A minibinder against a lactose/cellobiose-specific IIB subunit

The surface covered by this binder is mostly helical, with an exposed phenylalanine and methionine in the middle, charged side chains around them, and two short loops at one edge. It belongs to the lactose/cellobiose-specific IIB subunit of the PTS system from Olsenella profusa.

Target sequence: MRKVYLFCSAGMSTSMLAQRMQAVADEHEIPVRVDAFSVKQVDDICASDHPDVMLIGPQARFMYDSIHERHPDIPCAVIDQDDYGSLNGDRVLRQAIYLLKHEKQEGRA

Starting binder, 80 residues: SLDEFFAQMEDALEVYIKRAGSEGLKRAKEELKDLKKRRASKEELRELVEKVVRVVRKDVPNISERELRLMREYFMPFLQ

Modelled complex:
Amino acid sequence: MRKVYLFCSAGMSTSMLAQRMQAVADEHEIPVRVDAFSVKQVDDICASDHPDVMLIGPQARFMYDSIHERHPDIPCAVIDQDDYGSLNGDRVLRQAIYLLKHEKQEGRA
Amino acid sequence: SLDEFFAQMEDALEVYIKRAGSEGLKRAKEELKDLKKRRASKEELRELVEKVVRVVRKDVPNISERELRLMREYFMPFLQ
């Protein structure tokens, strides 16, 4: 079971997006667990749970560079603002799966 | 909305305070709370955004100019 973690600032929409992504994953029998956290927790969560991919909410996009620099071994991307605003779980899950596949290829190459 | 501005700015300051422990950042967070309580003008809030950018640049290790520019671009629209 691969861990797909979303990190955003204080907004509640990130939990709804995570729920929509999980529903898409379950429908297609994709073995991922999607959870949402506050961006304040990113370093603690990375140290304790070791997510397989991080998706940064658009409200926290300005912190992407420093988050990825501190956790360079974890694939990381920013959620598109339109996908976040529409709660497009399908497109965001596809982004996460792309990152998972790219990380595995790079990690084994 | 200004409620979103205050919530998002407080979260950002807490992230940077956790990373740096800067007294300047802690003072900026207290100033944010005061400005919210006083229902300060948008001009005062814009001044706070510029102050936060300057303090983050000075005090947070390994901060990039791109991150600082994106921070301004994120917060200033709330105050137009």
């Amino acid at each position: 079971m691969r861990k797909v973690y979303l990190f955003c600032s204080a907004g509640m929409s990130t939990s709804m997006l995570a729920q929509r992504m999980q529903a898409v994953a379950d429908e297609h029998e994709i073995p991922v667990r999607v959870d949402a956290f506050s961006v304040k927790q990113v370093d603690d969560i990375c140290a304790s749970d070791h997510p397989d991919v991080m998706l940064i909410g658009p409200q926290a996009r300005f912190m992407y560079d420093s988050i990825h620099e501190r956790h360079p071994d974890i694939p990381c991307a920013v959620i598109d603002q339109d996908d976040y605003g529409s709660l497009n779980g399908d497109r965001v899950l596809r982004q996460a799966i792309y990152l998972l596949k790219h990380e595995k290829q790079e990690g084994r190459a | 909305s200004l409620d979103e501005f205050f919530a998002q700015m407080e979260d950002a300051l807490e992230v940077y305070i956790k990373r740096a422990g800067s007294e300047g950042l802690k003072r900026a967070k207290e100033e944010l709370k005061d400005l919210k309580k006083r229902r300060a003008s948008k001009e005062e809030l814009r001044e706070l955004v510029e102050k936060v950018v300057r303090v983050v640049r000075k005090d947070v290790p390994n901060i990039s100019e791109r991150e600082l520019r994106l921070m301004r671009e994120y917060f200033m629209p709330f105050l137009q």

The binder lays its first and fourth helices across this surface, surrounding target F62 with A12, Y16, E67, L70, M71, Y74 and F75. All structures and binding effects here are computed, and none has been tested experimentally. Each variant is made from, and compared with, the best design at that point, called the template.

We begin with R19K in the first helix, where the arginine hydrogen-bonds to target S66 and lies against the like-charged target R70. The modelled interaction gets weaker. Lysine forms a salt bridge with target D43, but gives up the S66 bond and still puts a positive charge beside R70, which may explain the net loss.

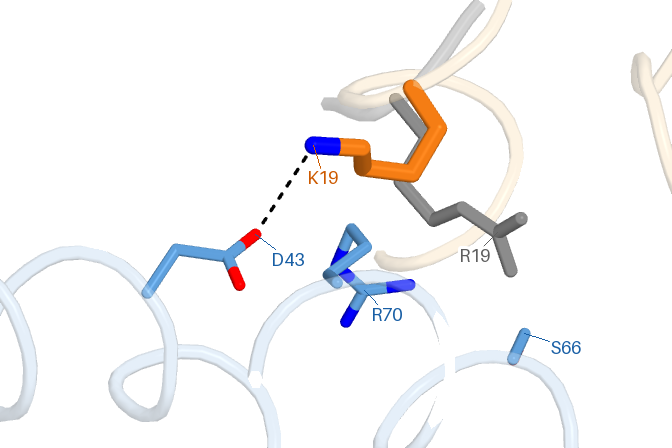
R19K beside target D43, S66 and R70, with the old side chain gray, the new one orange and target residues blue. Each close-up shows one of several predicted models, with close polar atoms joined by dashes; a bond that most other predictions lack is treated as absent in the text.

Next come K37R, at a second-helix position with no lasting target contact, and Y74H, where the tyrosine rests against target Q59 and F62. By the model, this variant is far more likely to bind, and it becomes the template. Histidine keeps both contacts and adds a hydrogen bond to the Q59 backbone, while binder D11 gains one to target S9. R37 stays off the interface, so H74 is the likelier cause, though neither mutation is tested alone.

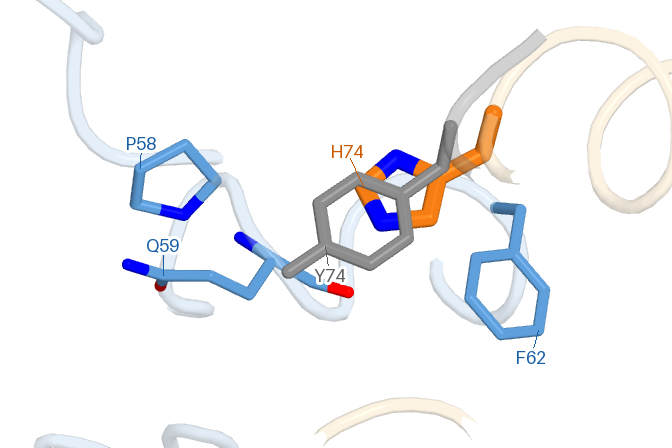
Y74H with target P58, Q59 and F62.

A7M changes an alanine that grazes target S9, and M71W a methionine that leans on target F62. The pair is predicted to be severely damaging. M7 only brushes the loop, W71 still meets F62, and binder Y16 loses target M63. The bulky indole may disturb the neighboring side chains.

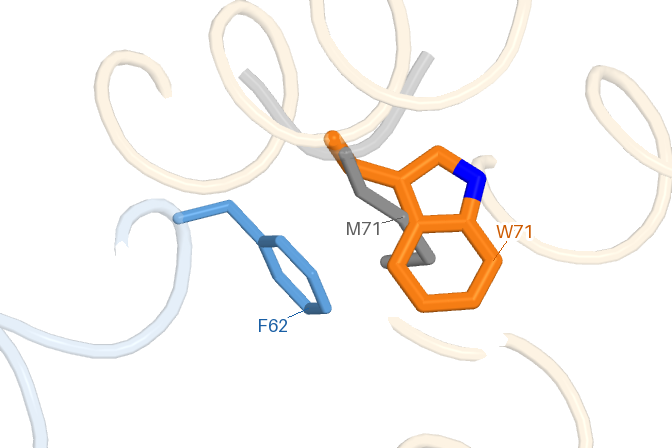
M71W with target F62.

Another variant combines M71F, at that same F62 contact, with D11G, which removes an aspartate hydrogen-bonded to target S9 and the A10 backbone. The modelled interaction weakens. F71 still touches F62, but glycine makes no stable contact, and binder K18 loses its bond to the target K40 backbone. The missing loop bonds and glycine's poor helix propensity could account for this without implicating F71.

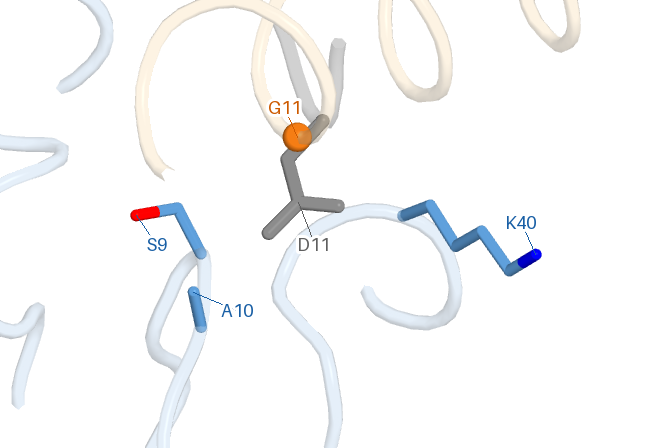
D11G with target S9, A10 and K40.

E14Y and V15P replace a glutamate salt-bridged to target K40 and a valine nestled against target V39, K40 and M63. The model makes this variant less likely to bind. Tyrosine touches K40 without pairing its charge, and proline retains only M63. Binder D11, Y16 and K18 also lose contacts, as might follow if proline distorts the helix.

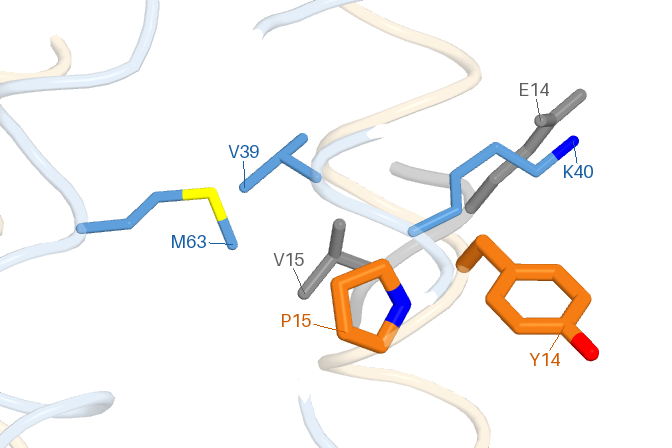
V15P and E14Y with target V39, K40 and M63.

H74N alters the histidine that touches target Q59 and F62 and bonds to the Q59 backbone. It is predicted to be tolerated, with no real gain, so H74 stays. Asparagine keeps only the F62 contact. The backbone bond therefore seems dispensable, and the earlier gain may owe something to simply having a smaller residue than tyrosine.

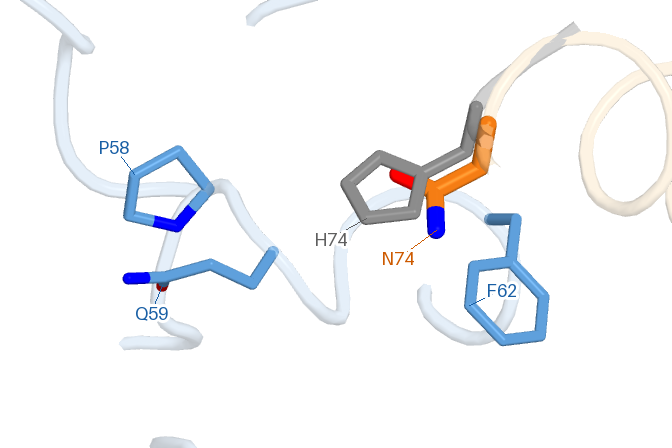
H74N with target P58, Q59 and F62.

In the fourth helix, R66Y replaces the binder's salt-bridge partner for target D65, and F75T an aromatic neighbor of target F62. The variant is far less likely to bind, by the model, which cannot place it reliably. Losing either the charge pair or the hydrophobic cover could be responsible.

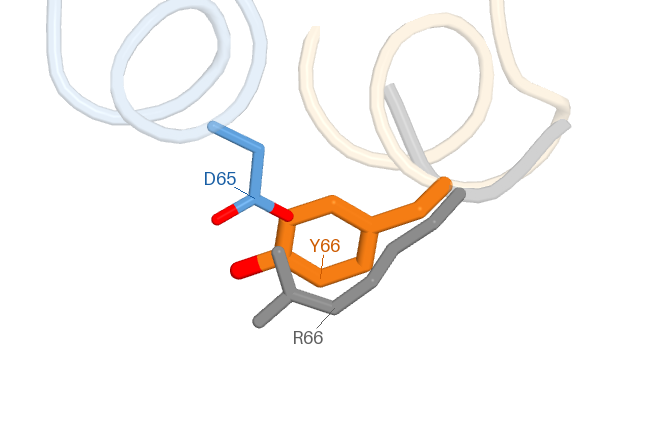
R66Y near target D65, with the variant laid onto the template's pose.

Q8L changes a first-helix glutamine that lies against target Q59. The predicted effect is damaging. Leucine touches both Q59 and target S9, but binder D11 loses its hydrogen bond to S9. This polar edge probably suits a polar side chain better.

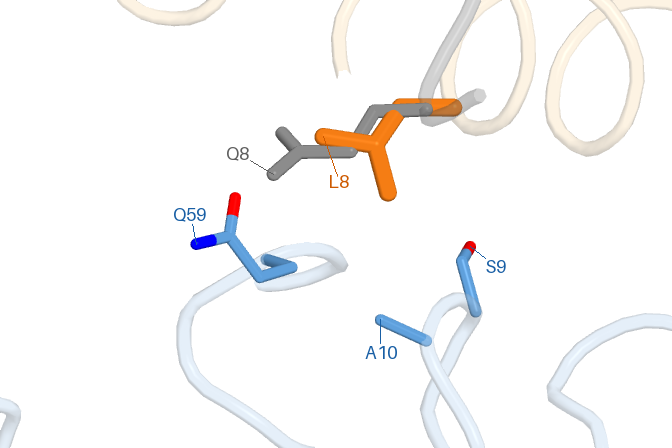
Q8L with target S9, A10 and Q59.

V15L, K18R, R19L and M71K arrive together. In the template, V15 contacts target V39, K40 and M63; K18 engages the K40 backbone and D44; R19 meets R70; and M71 meets F62. The modelled interaction gets much weaker, and no dependable arrangement emerges. A charge in the nonpolar cluster around F62 is a plausible culprit, but the mutations cannot be separated.

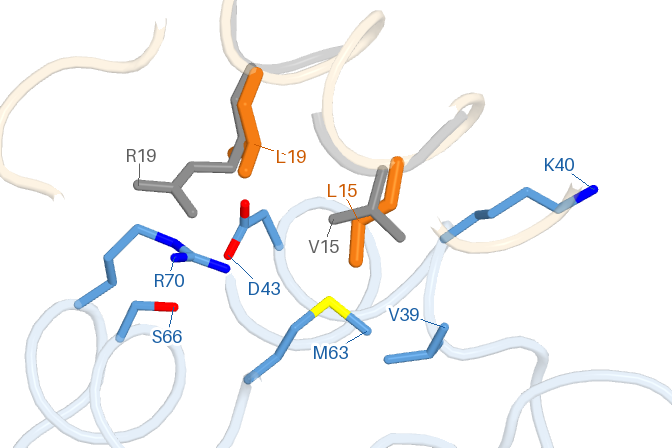
V15L and R19L near target V39, K40, D43, M63, S66 and R70, with the variant laid onto the template's pose.

D11E lengthens the aspartate bonded to target S9 and A10, while E67G removes a glutamate that touches target M63 and hydrogen-bonds to target S66. Together they are predicted to be highly damaging. E11 keeps the A10 bond and reaches target S38, V39 and K40, but G67 only skims the surface, and binder Y16 loses M63. The gap left at 67 may outweigh the added contacts.

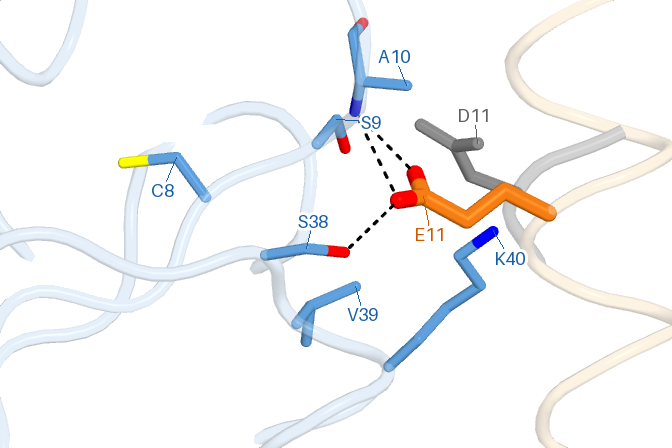
D11E with target S9, A10, S38, V39 and K40.

E67R, on its own, reverses the charge of that glutamate beside target M63 and S66. Binding becomes far less likely in the model, and the binder's position is uncertain. Arginine is longer and cannot accept the serine's hydrogen bond, so both size and chemistry may be unsuitable.

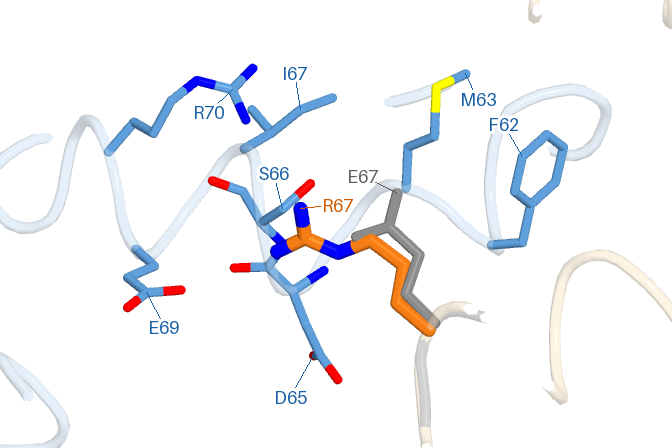
E67R near target F62, M63, D65 and S66, with the variant laid onto the template's pose.

E67D shortens the same glutamate, and the accompanying R19Q neutralizes the arginine next to target R70. The modelled interaction is essentially unchanged, and the template is kept. Q19 hydrogen-bonds to R70. D67 touches F62 and M63 and bonds to the backbone of target D65 and S66, although it approaches D65's negative charge. A carboxylate seems to serve here at either length, but one mutation could be offsetting the other.

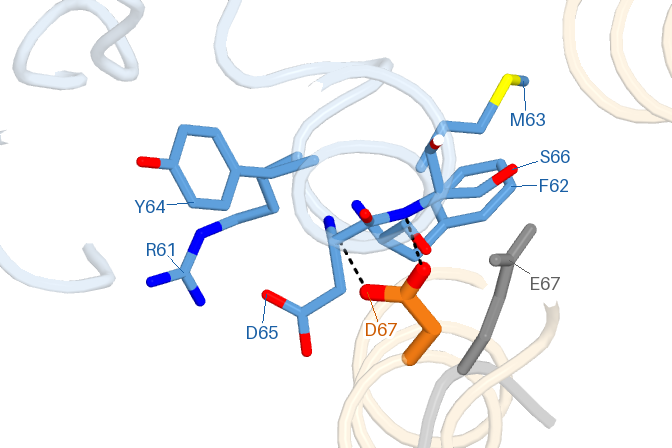
E67D with target F62, M63, D65 and S66.

R19W puts an aromatic ring in place of the arginine lying against target R70. This is predicted to be advantageous, and the variant becomes the template. Tryptophan hydrogen-bonds to target D43 and spreads over S66, I67 and R70. Lysine also reached D43 without benefit, so the gain probably comes from broad packing combined with removal of the charge repulsion.

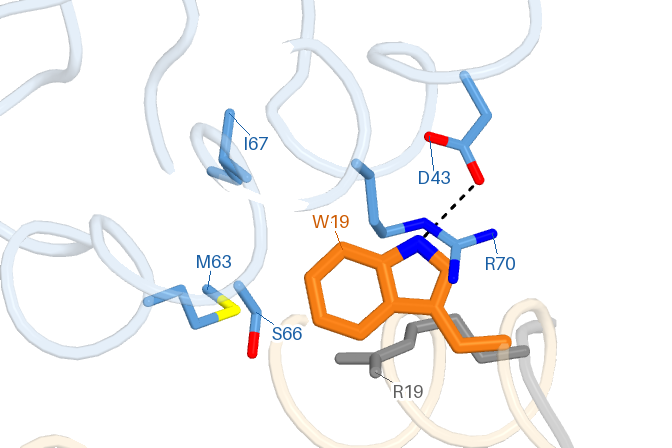
R19W with target D43, M63, S66, I67 and R70.

A12Q enlarges an alanine set against target F62, and I63L changes a binder loop residue that just reaches target S66. The modelled interaction weakens sharply, leaving no trustworthy complex to inspect. There may be too little room for glutamine beside F62, though an effect on the loop remains possible.

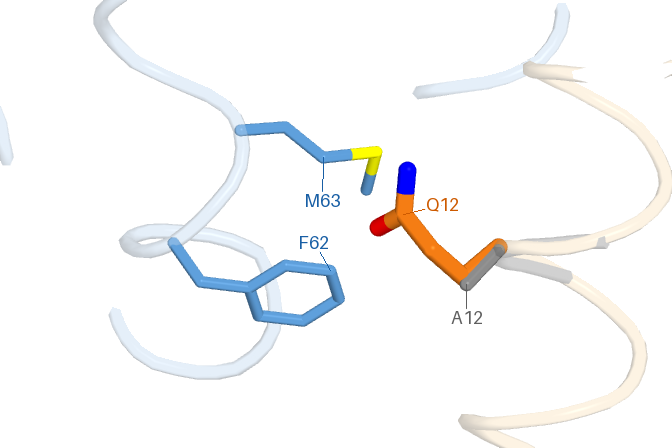
A12Q near target F62 and M63, with the variant laid onto the template's pose.

K58R concerns a third-helix lysine with no persistent target contact. The model finds binding about as likely as before, and the template stands. Arginine also stays clear of the target, consistent with a neutral exchange.

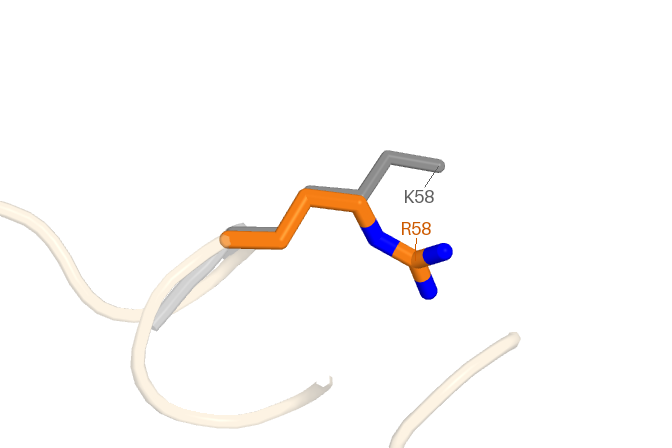
K58R, with no target residue close enough to be drawn.

K58R then returns with E4M and A20G in the first helix and R39G in a loop, all at positions lacking stable target contacts. The modelled interaction gets stronger, and all four pass into the template. M4 lightly touches target A10 and G11, and binder K18 recovers the K40 backbone bond it lost with R19W. These small changes do not clearly explain the gain, and K58R alone gave none.

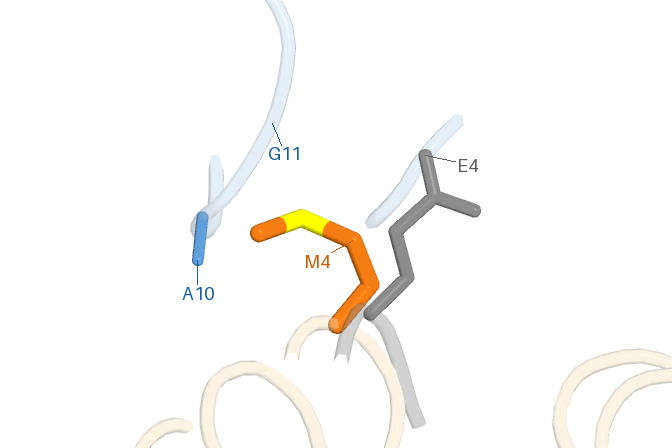
E4M with target A10 and G11.

A7I changes an alanine without a regular target contact, and E67V replaces the glutamate now touching target F62 and M63 and bonded to the S66 side chain and backbone. The prediction is a large loss in binding. I7 stays out of contact and V67 makes only glancing ones, while binder D11, Y16 and S64 each lose an interaction. As with glycine and arginine, the missing carboxylate at 67 is the likely problem.

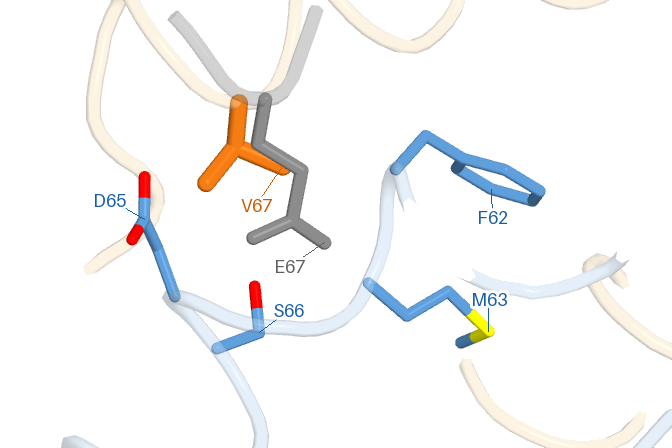
E67V with target F62, M63, D65 and S66.

The best design overall carries E4M, R19W, A20G, K37R, R39G, K58R and Y74H. Its interface is modelled with confidence, and it is predicted to be far more likely to bind than the starting binder.

Final sequence: SLDMFFAQMEDALEVYIKWGGSEGLKRAKEELKDLKRRGASKEELRELVEKVVRVVRRDVPNISERELRLMREHFMPFLQ

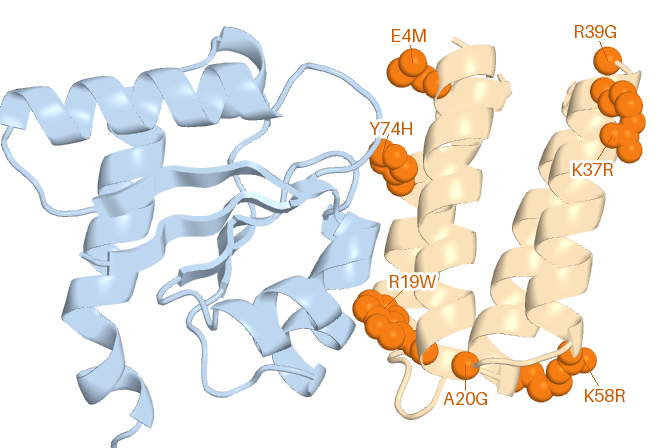
The whole final complex, with the target pale blue, the binder pale orange and side chains that differ from the start as orange spheres.

The predictions favor a close-fitting, largely nonpolar surround for target F62 and M63, supplied by binder A12, V15, Y16, L70, M71 and F75, with histidine or asparagine at 74. They favor tryptophan at 19, across target S66, I67 and R70, and a carboxylate at 67 to bond with S66. At the rim, they support keeping binder Q8 and D11 against the target loops, E14 and K18 at target K40, and R66 at target D65.

Lysine at 19, leucine at 8 and arginine at 67 are each predicted to hurt on their own. The model also disfavors glycine at 11 or 67, proline at 15, valine at 67, a larger residue at 12, aromatic or charged replacements at 71, and threonine at 75, although that evidence comes only from combined mutations.